# Mutating a nanobody against a DUF1257 domain-containing protein

The target is a DUF1257 domain-containing protein: MVMSHWTVAKVQIKNPNMDLLKKALQIIAKELNVNKVVENYVVHGYRHSQQCQLAIPIRLKYGNGYGVHIDKHGNVNVVVDDHGAPLSSQQFANKLVQYYTALAIMQLAPQLGFQVSQVNELEKGIMIDLVR

The starting nanobody: EVQLQASGGGLVQAGGSLRLSCAASRSISSANSLGWYRQAPGKQRELVASIDILDRTNYPDSVKGRFAISRDNAENTVYLQMNSLKPEDTAVYYCNTRYFSGREFWGQGTQVTVSS

A model of the two together, with the target as the first chain:
């Protein structure tokens, strides 16, 4: 019996800054013990495929990695066959939102007159300490 | 699990320059912060330069304009360029990496001695 699980998980980011999105993926890749993020990658599942602008290549039971697809409206989705995967598509999407948002805040803080003094991943999210 | 090897210290006359290097055993591209600290005898360890994942730098006033931190992600190496050195810069210099996981790694120090 084939127990593949092709999934698409929505990422709550619209029209992302692609440099920040790639950096967020690099953090996730490190957590998965993968040393690279690739561009323009076709993600496969058992009987599905999707061209993705960014991906983390990793050997999965039925798939070849986690893809990030941005559609013509700027919507961001995680695409993966996540059967037996270290992260579900939803867990991956949640991490991507958390890291992307943290990086966006780090980028914007100086423009608002703040300095970032500390950034730490906590059990429920990422804490960013700002000082004036 | 990240080993850091600092080098490039030595004896230099006041007004001189040194370049410190810190080679990491693993990728630094995903580190949220890379830094150089120093500790002189009888003093607390203090930050002298940091660079974050967005390549934003920070320096205390005591070294601003004289020191510059940089990194080479391809070589997994962090640098500290030290110019216009003063005797008060004499210290053991340590490199440090911090990751989003909260893991932090420190190198062994390299001695910098600035003679008057």
């Amino acid at each position: 019996m084939v127990m593949s699980h092709w999934t698409v998980a929505k990422v709550q980011i619209k029209n992302p800054n692609m440099d920040l999105l790639k950096k967020a993926l690099q953090i996730i890749a490190k957590e998965l013990n993968v040393n690279k993020v690739v561009e323009n990658y076709v993600v496969h599942g058992y009987r599905h495929s999707q061209q993705c602008q960014l991906a983390i290549p990793i050997r999965l039971k039925y798939g070849n990695g986690y893809g990030v697809h941005i559609d013509k409206h700027g919507n961001v989705n995680v695409v993966v066959d996540d059967h037996g995967a270290p992260l579900s598509s939803q867990q991956f999407a949640n991490k991507l939102v958390q890291y992307y948002t943290a990086l966006a805040i780090m980028q914007l803080a100086p423009q608002l007159g703040f300095q970032v003094s500390q950034v730490n991943e906590l059990e429920k999210g990422i804490m960013i300490d700002l000082v004036r | 699990e990240v080993q850091l090897q600092a080098s490039g210290g030595g004896l230099v006359q006041a007004g001189g320059s040194l370049r410190l290097s810190c080679a990491a055993s693993r990728s630094i591209s995903s580190a949220n912060s890379l830094g150089w600290y120093r500790q002189a005898p009888g003093k607390q360890r203090e930050l002298v330069a940091s660079i974050d994942i967005l390549d934003r730098t920070n320096y205390p006033d005591s070294v601003k304009g004289r020191f510059a931190i940089s990194r080479d992600n391809a070589e997994n190496t962090v640098y500290l360029q030290m110019n216009s050195l003063k005797p008060e810069d004499t210290a053991v210099y340590y490199c440090n990496t911090r990751y989003f996981s909260g893991r932090e790694f420190w190198g062994q120090g390299t001695q910098v001695t600035v003679s008057s």

Every structure and binding effect described here is computed, and none is measured.

## Round 1: lysines in place of Leu54 and Phe100

The template, meaning the best design so far, begins as the starting nanobody. Its Leu54 touches target Lys23, Met106 and Gln107. Its Phe100 rests against target Ile27, Tyr99 and Val119 and shares a backbone hydrogen bond with Glu121. Does lysine at both positions diminish binding?

Result: Yes, predicted binding falls sharply.

No reliable bound arrangement emerges. Burying charges against largely hydrophobic surfaces is probably costly, though either mutation could be responsible.

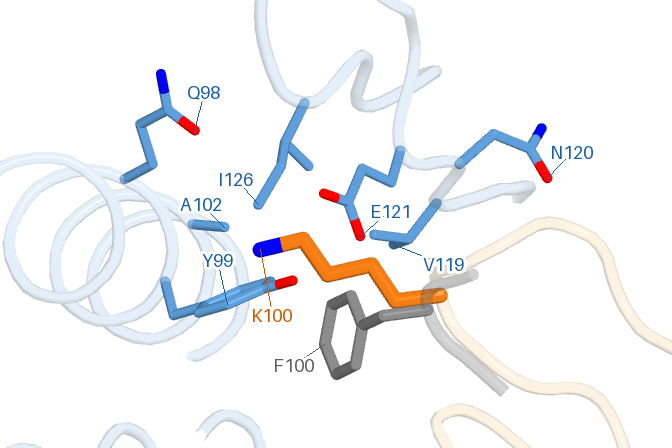
Lysine (orange) in place of Phe100 (gray), overlaid on the template's pose, with target residues including Tyr99 and Val119 in blue. These views use one predicted model apiece and draw its polar contacts as dashes; the description keeps to bonds found in a majority of the models.

## Round 2: leucine in place of Ile53, tyrosine in place of Phe100

Binder Ile53 touches target Ile27, and its backbone hydrogen-bonds to target Lys23. Leucine moves its branch point, while tyrosine adds a hydroxyl to the Phe100 ring beside target Tyr99. Would this variant be preferred over the template?

Result: No, the template is predicted to bind far better.

The variant finds no convincing placement, suggesting that at least one site is sensitive to small changes.

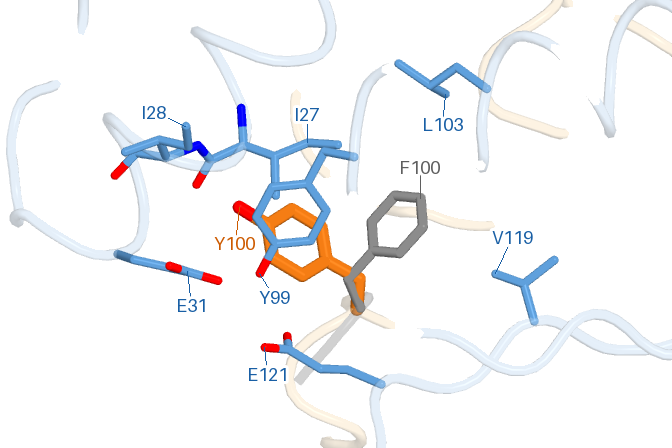
Tyrosine in place of Phe100, overlaid on the template's pose near target Ile27, Tyr99 and Leu103.

## Round 3: isoleucine in place of Leu54, serine in place of Phe100

These mutations reshape the side chain against target Met106 and Gln107 and remove the ring against target Ile27, Tyr99 and Val119. How does the pair compare with the template?

Result: It is predicted to underperform by a wide margin.

Its position on the target is uncertain. Little serine probably cannot fill the ring's space, but its effect is not isolated.

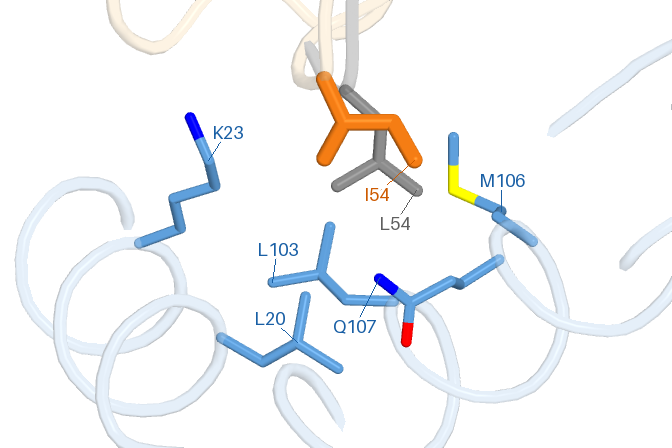
Isoleucine in place of Leu54, overlaid on the template's pose near target Lys23, Met106 and Gln107.

## Round 4: valine in place of Ser30, tyrosine in place of Ile53

Binder Ser30, in the CDR1 loop, touches target Lys30. Binder Ile53, in CDR2, meets Ile27 on the same target helix. What is enlarging both likely to do to binding?

Result: It is expected to diminish binding greatly.

There is no dependable complex to inspect, so crowding against the helix is only a possibility.

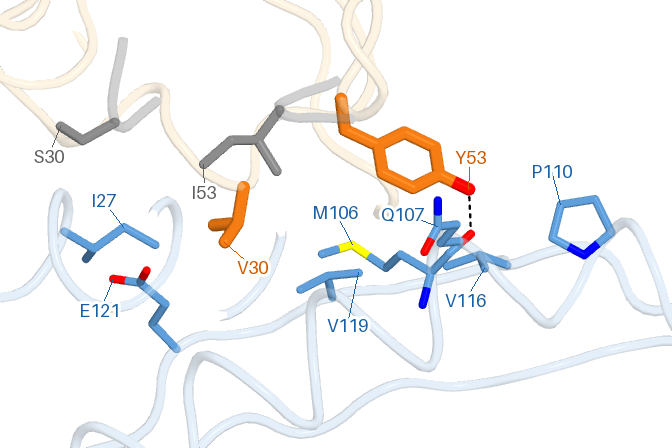
Valine in place of Ser30 and tyrosine in place of Ile53, with target Ile27, Met106 and Val119.

## Round 5: leucine in place of Ile53

This time the binder residue beside target Lys23 and Ile27 changes alone. Where does the variant land relative to the template?

Result: Far below it in predicted binding.

Again, no trustworthy pose appears. Leucine and isoleucine are equal in size and similarly hydrophobic, so shape probably matters here.

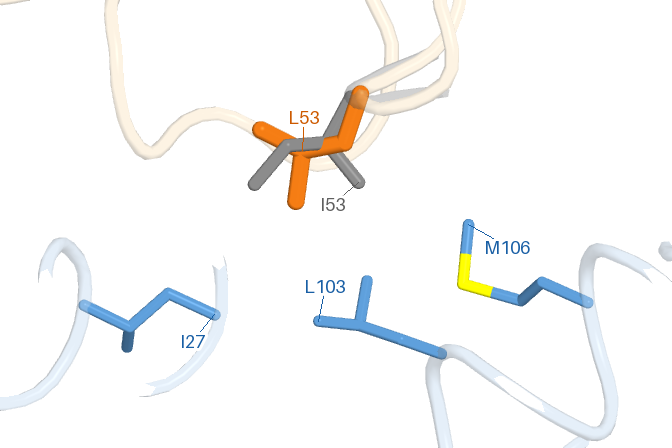
Leucine in place of Ile53, with target Ile27, Leu103 and Met106.

## Round 6: tyrosine in place of Arg56

Binder Arg56, in CDR2, lies against target Gln107 and hydrogen-bonds to its backbone. True or false: tyrosine here would outperform the template?

Result: True, it is predicted to bind better, and this variant becomes the template.

Tyr56 keeps the hydrogen bond and rests on target Pro110. Aromatic rings pair well with proline, which may explain the gain. Elsewhere, binder Asn32, Asn58 and Phe100 pick up contacts with target Val119, Gln115 and Met106, respectively, while binder Ile53 loses its hydrogen bond.

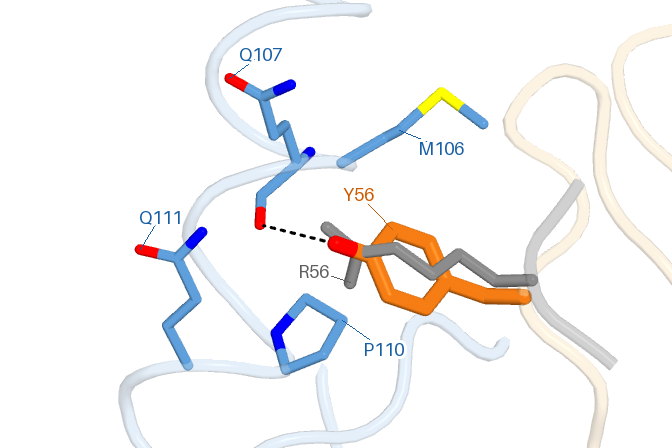
Tyrosine in place of Arg56, with target Gln107 and Pro110.

## Round 7: tyrosine in place of Phe100

Binder Phe100, in CDR3, now sits among target Ile27, Tyr99, Met106 and Val119. Is binding diminished by adding just a hydroxyl?

Result: Yes, computed binding is greatly diminished.

The nanobody no longer settles convincingly on the target. This hydrophobic pocket probably lacks either the room or a hydrogen-bond partner for the hydroxyl.

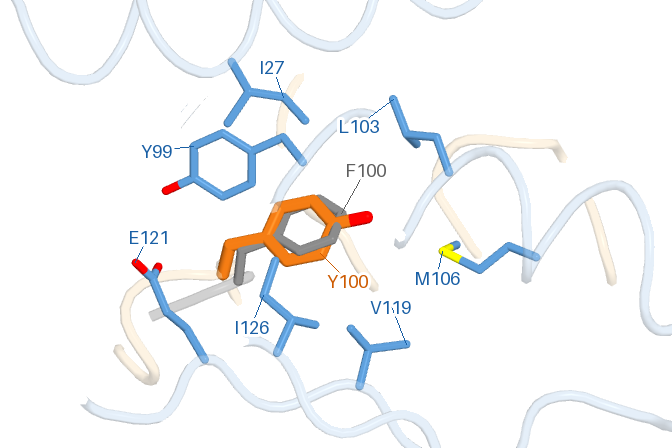
Tyrosine in place of Phe100, with target Ile27, Tyr99, Met106 and Val119.

## Round 8: histidine in place of Arg98

Binder Arg98, also in CDR3, touches target Gln118 and hydrogen-bonds to Asn120. Would histidine be preferred for engaging the target?

Result: No, the template is modelled to bind better.

His98 hydrogen-bonds to both target Asn120 and the Val119 backbone, so hydrogen bonding does not explain the drop. Arginine's reach or positive charge may matter.

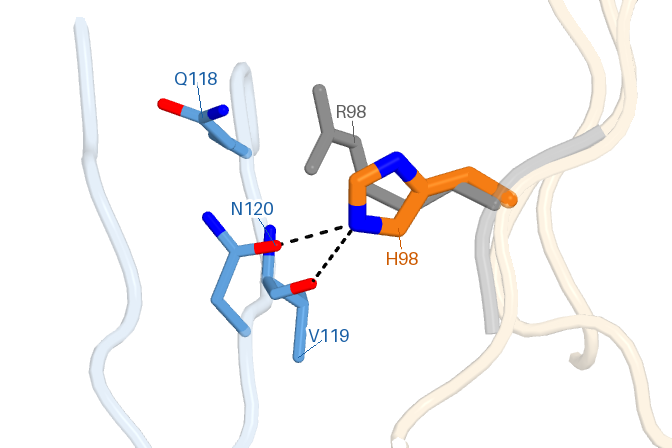
Histidine in place of Arg98, with target Gln118, Val119 and Asn120.

## Round 9: glutamine in place of Asp52, phenylalanine in place of Ser101

Binder Asp52 leans on target Met106, while binder Ser101 only grazes target Glu121. How do these larger replacements compare with the template?

Result: They are predicted to underperform it.

Phe101 contacts target Gln98, Tyr99, Glu121 and Ile126, but Gln52 merely brushes the surface. Binder Tyr56 shifts its hydrogen bond to target Met106, and binder Arg26 approaches the similarly charged target Lys30. Such costs may outweigh the new packing, though the two mutations cannot be judged separately.

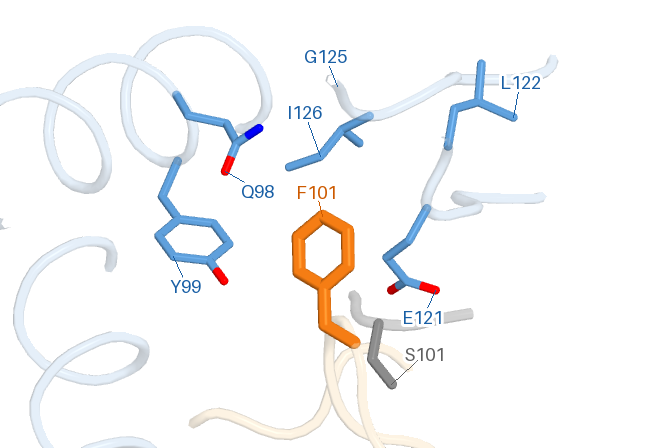
Phenylalanine in place of Ser101, with target Gln98, Tyr99, Glu121 and Ile126.

## Round 10: valines in place of Asn32 and Leu54

Binder Asn32 touches target Val119 and hydrogen-bonds to its backbone. Binder Leu54 contacts target Lys23, Leu103, Met106 and Gln107. What are two valines likely to do to binding?

Result: They are expected to enhance it, and both join the template.

Val32 lies against target Met106 and Val119, and Val54 keeps its predecessor's partners except Lys23. Binder Ile53 regains its hydrogen bond and reaches target Leu103, although binder Arg26 ends up near target Lys30. A better hydrophobic fit plausibly explains the pair's gain.

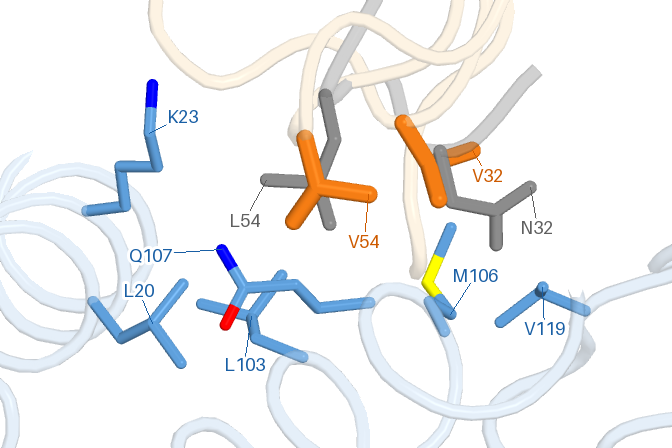
Valines in place of Asn32 and Leu54, with target Leu103, Met106, Gln107 and Val119.

## Round 11: isoleucine in place of Arg26

Binder Arg26, in CDR1, now sits close to target Lys30, and both are positively charged. Where does the isoleucine variant land relative to the template?

Result: Above it in predicted binding, so the mutation is kept.

Ile26 nestles against that lysine. It likely removes repulsion while making use of the lysine's hydrocarbon stem.

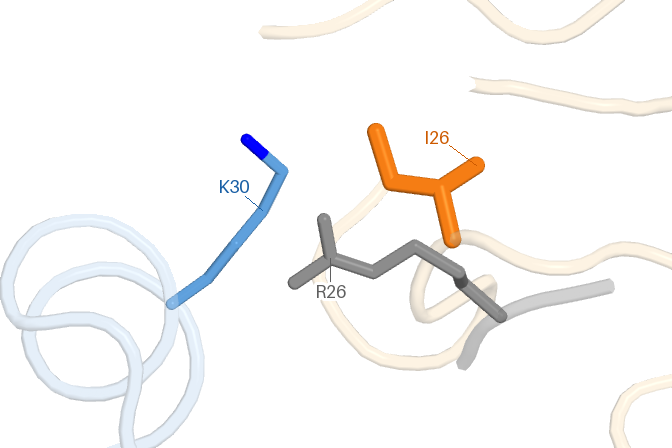
Isoleucine in place of Arg26, with target Lys30.

## Round 12: tyrosine in place of Ile53

Binder Ile53 now touches target Ile27, Leu103 and Met106 and hydrogen-bonds to Lys23. True or false: tyrosine here would outperform the template?

Result: False, it is predicted to bind far worse.

Tyr53 contacts target Lys23, Ile27 and Leu103 and hydrogen-bonds to the Lys23 backbone. However, binder Ile26 and Ser30 lose contacts, and Tyr56 loses its hydrogen bond. The bulky ring seems to push the loops out of position.

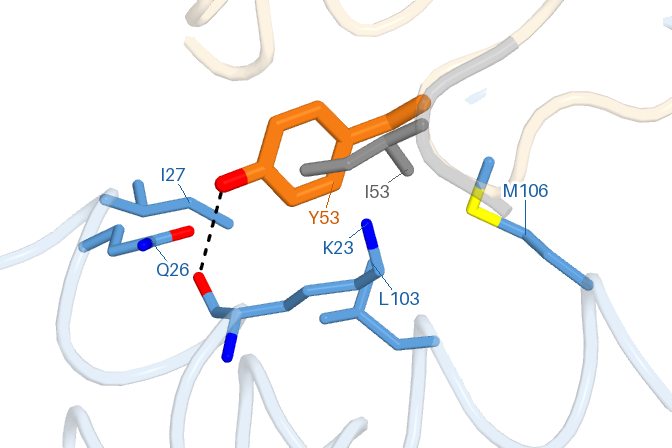
Tyrosine in place of Ile53, with target Lys23, Ile27 and Leu103.

## Round 13: glutamine in place of Arg98

In this template, Arg98 only skims target Gln118, Val119 and Asn120. Is binding diminished with glutamine?

Result: Yes, modelled binding is diminished.

Gln98 makes no lasting contact. The loss of such light touches explains little, but as with histidine, length or charge could be what is missing.

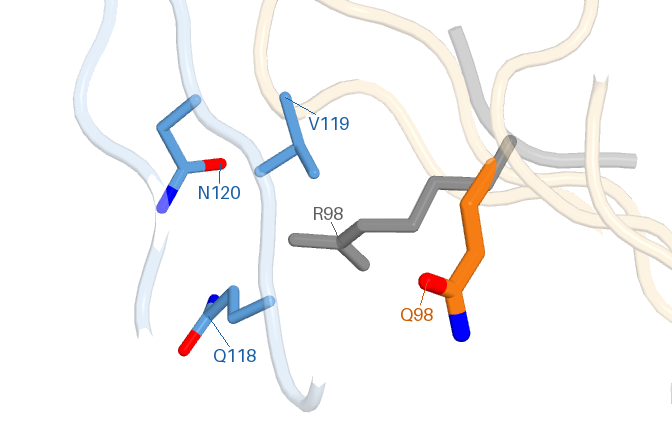
Glutamine in place of Arg98, with target Gln118, Val119 and Asn120.

## Round 14: alanine in place of Ser30, leucine in place of Val32

Binder Ser30 meets target Ile27 and Lys30, while binder Val32 meets target Met106 and Val119. Would this CDR1 variant be preferred over the template?

Result: Yes, it is predicted to bind better, and both mutations carry forward.

Ala30 keeps only the lysine contact, and Leu32 keeps both partners. With no new contacts, the cause is unclear. Leucine may fill the space better, or alanine may avoid burying a hydroxyl.

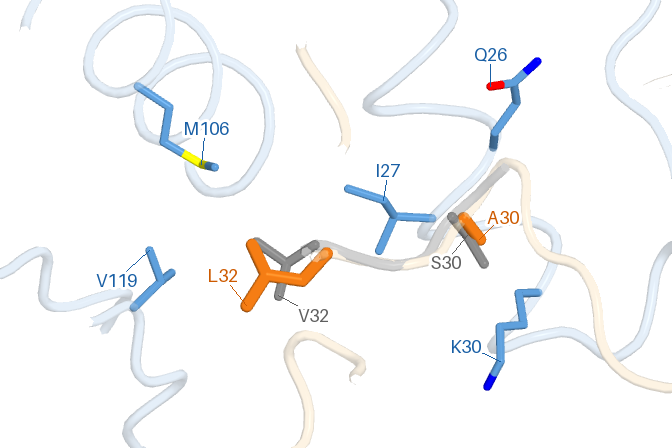
Alanine in place of Ser30 and leucine in place of Val32, with target Lys30, Met106 and Val119.

## Round 15: asparagine in place of Tyr99

The binder's own Tyr99, in CDR3, lies against target Lys30. How does a small polar replacement compare with the template?

Result: It is expected to underperform.

Asn99 has no consistent partner, although binder Ala30 gains a contact with target Ile27. Asparagine is probably too short to cover the lysine.

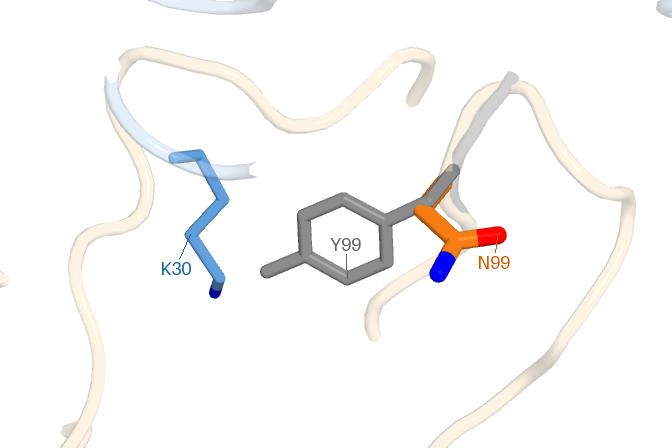
Asparagine in place of binder Tyr99, with target Lys30.

## Round 16: leucine in place of Tyr99

The same binder ring beside target Lys30 now gives way to a hydrophobic side chain. What is leucine likely to do to binding?

Result: The prediction is that it diminishes binding.

Leu99 also fails to hold a contact. Hydrophobicity alone seems insufficient, pointing to tyrosine's reach or aromatic face.

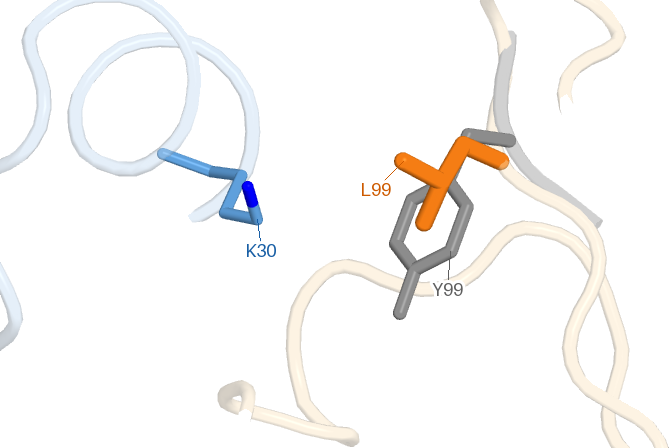
Leucine in place of binder Tyr99, with target Lys30.

## Round 17: methionine in place of Ile53

Binder Ile53 still sits against target Ile27, Leu103 and Met106. Where does unbranched methionine land relative to the template?

Result: On par in predicted binding, so the template keeps isoleucine.

Met53 preserves the backbone hydrogen bond and touches target Lys23, Ile27 and Leu103. Its flexibility may let it fit where leucine and tyrosine struggle.

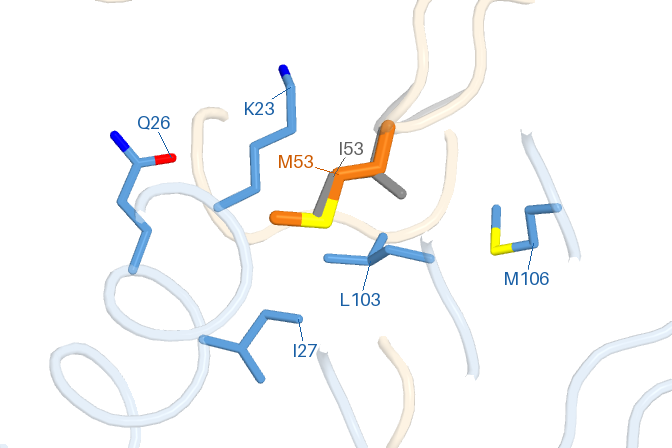
Methionine in place of Ile53, with target Lys23, Ile27 and Leu103.

## The resulting design

The best design comes from round 14 and carries the new residues Ile26, Ala30, Leu32, Val54 and Tyr56. It is predicted to bind far better than the starting nanobody, with a confidently modelled interface.

Its sequence: EVQLQASGGGLVQAGGSLRLSCAASISISAALSLGWYRQAPGKQRELVASIDIVDYTNYPDSVKGRFAISRDNAENTVYLQMNSLKPEDTAVYYCNTRYFSGREFWGQGTQVTVSS

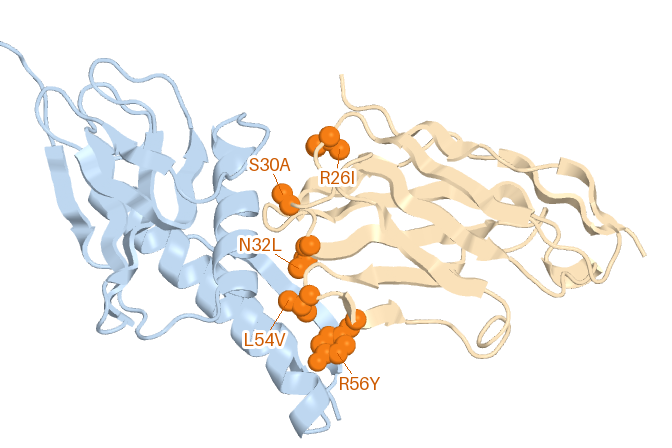
The whole complex, with the target pale blue, the binder pale orange and the mutated side chains as orange spheres.

## What this target wants from a binder

The predictions favor closely fitted hydrophobic side chains over target Ile27, Tyr99, Leu103, Met106 and Val119. On the binder, that means phenylalanine at 100, isoleucine or methionine at 53, and aliphatic residues such as Leu32 and Val54, each tested only alongside another mutation. Backbone hydrogen bonds tie binder positions 53 and 100 to target Lys23 and Glu121, and binder Asp55 adds a salt bridge to that lysine.

Around this core, the predictions favor binder Tyr56 against target Gln107 and Pro110, binder Ile26 and Tyr99 against target Lys30, and arginine at binder position 98. They argue against a hydroxyl on the binder's Phe100 ring, leucine or tyrosine at 53, shorter side chains at 98 and 99, and a positive charge at 26 facing target Lys30.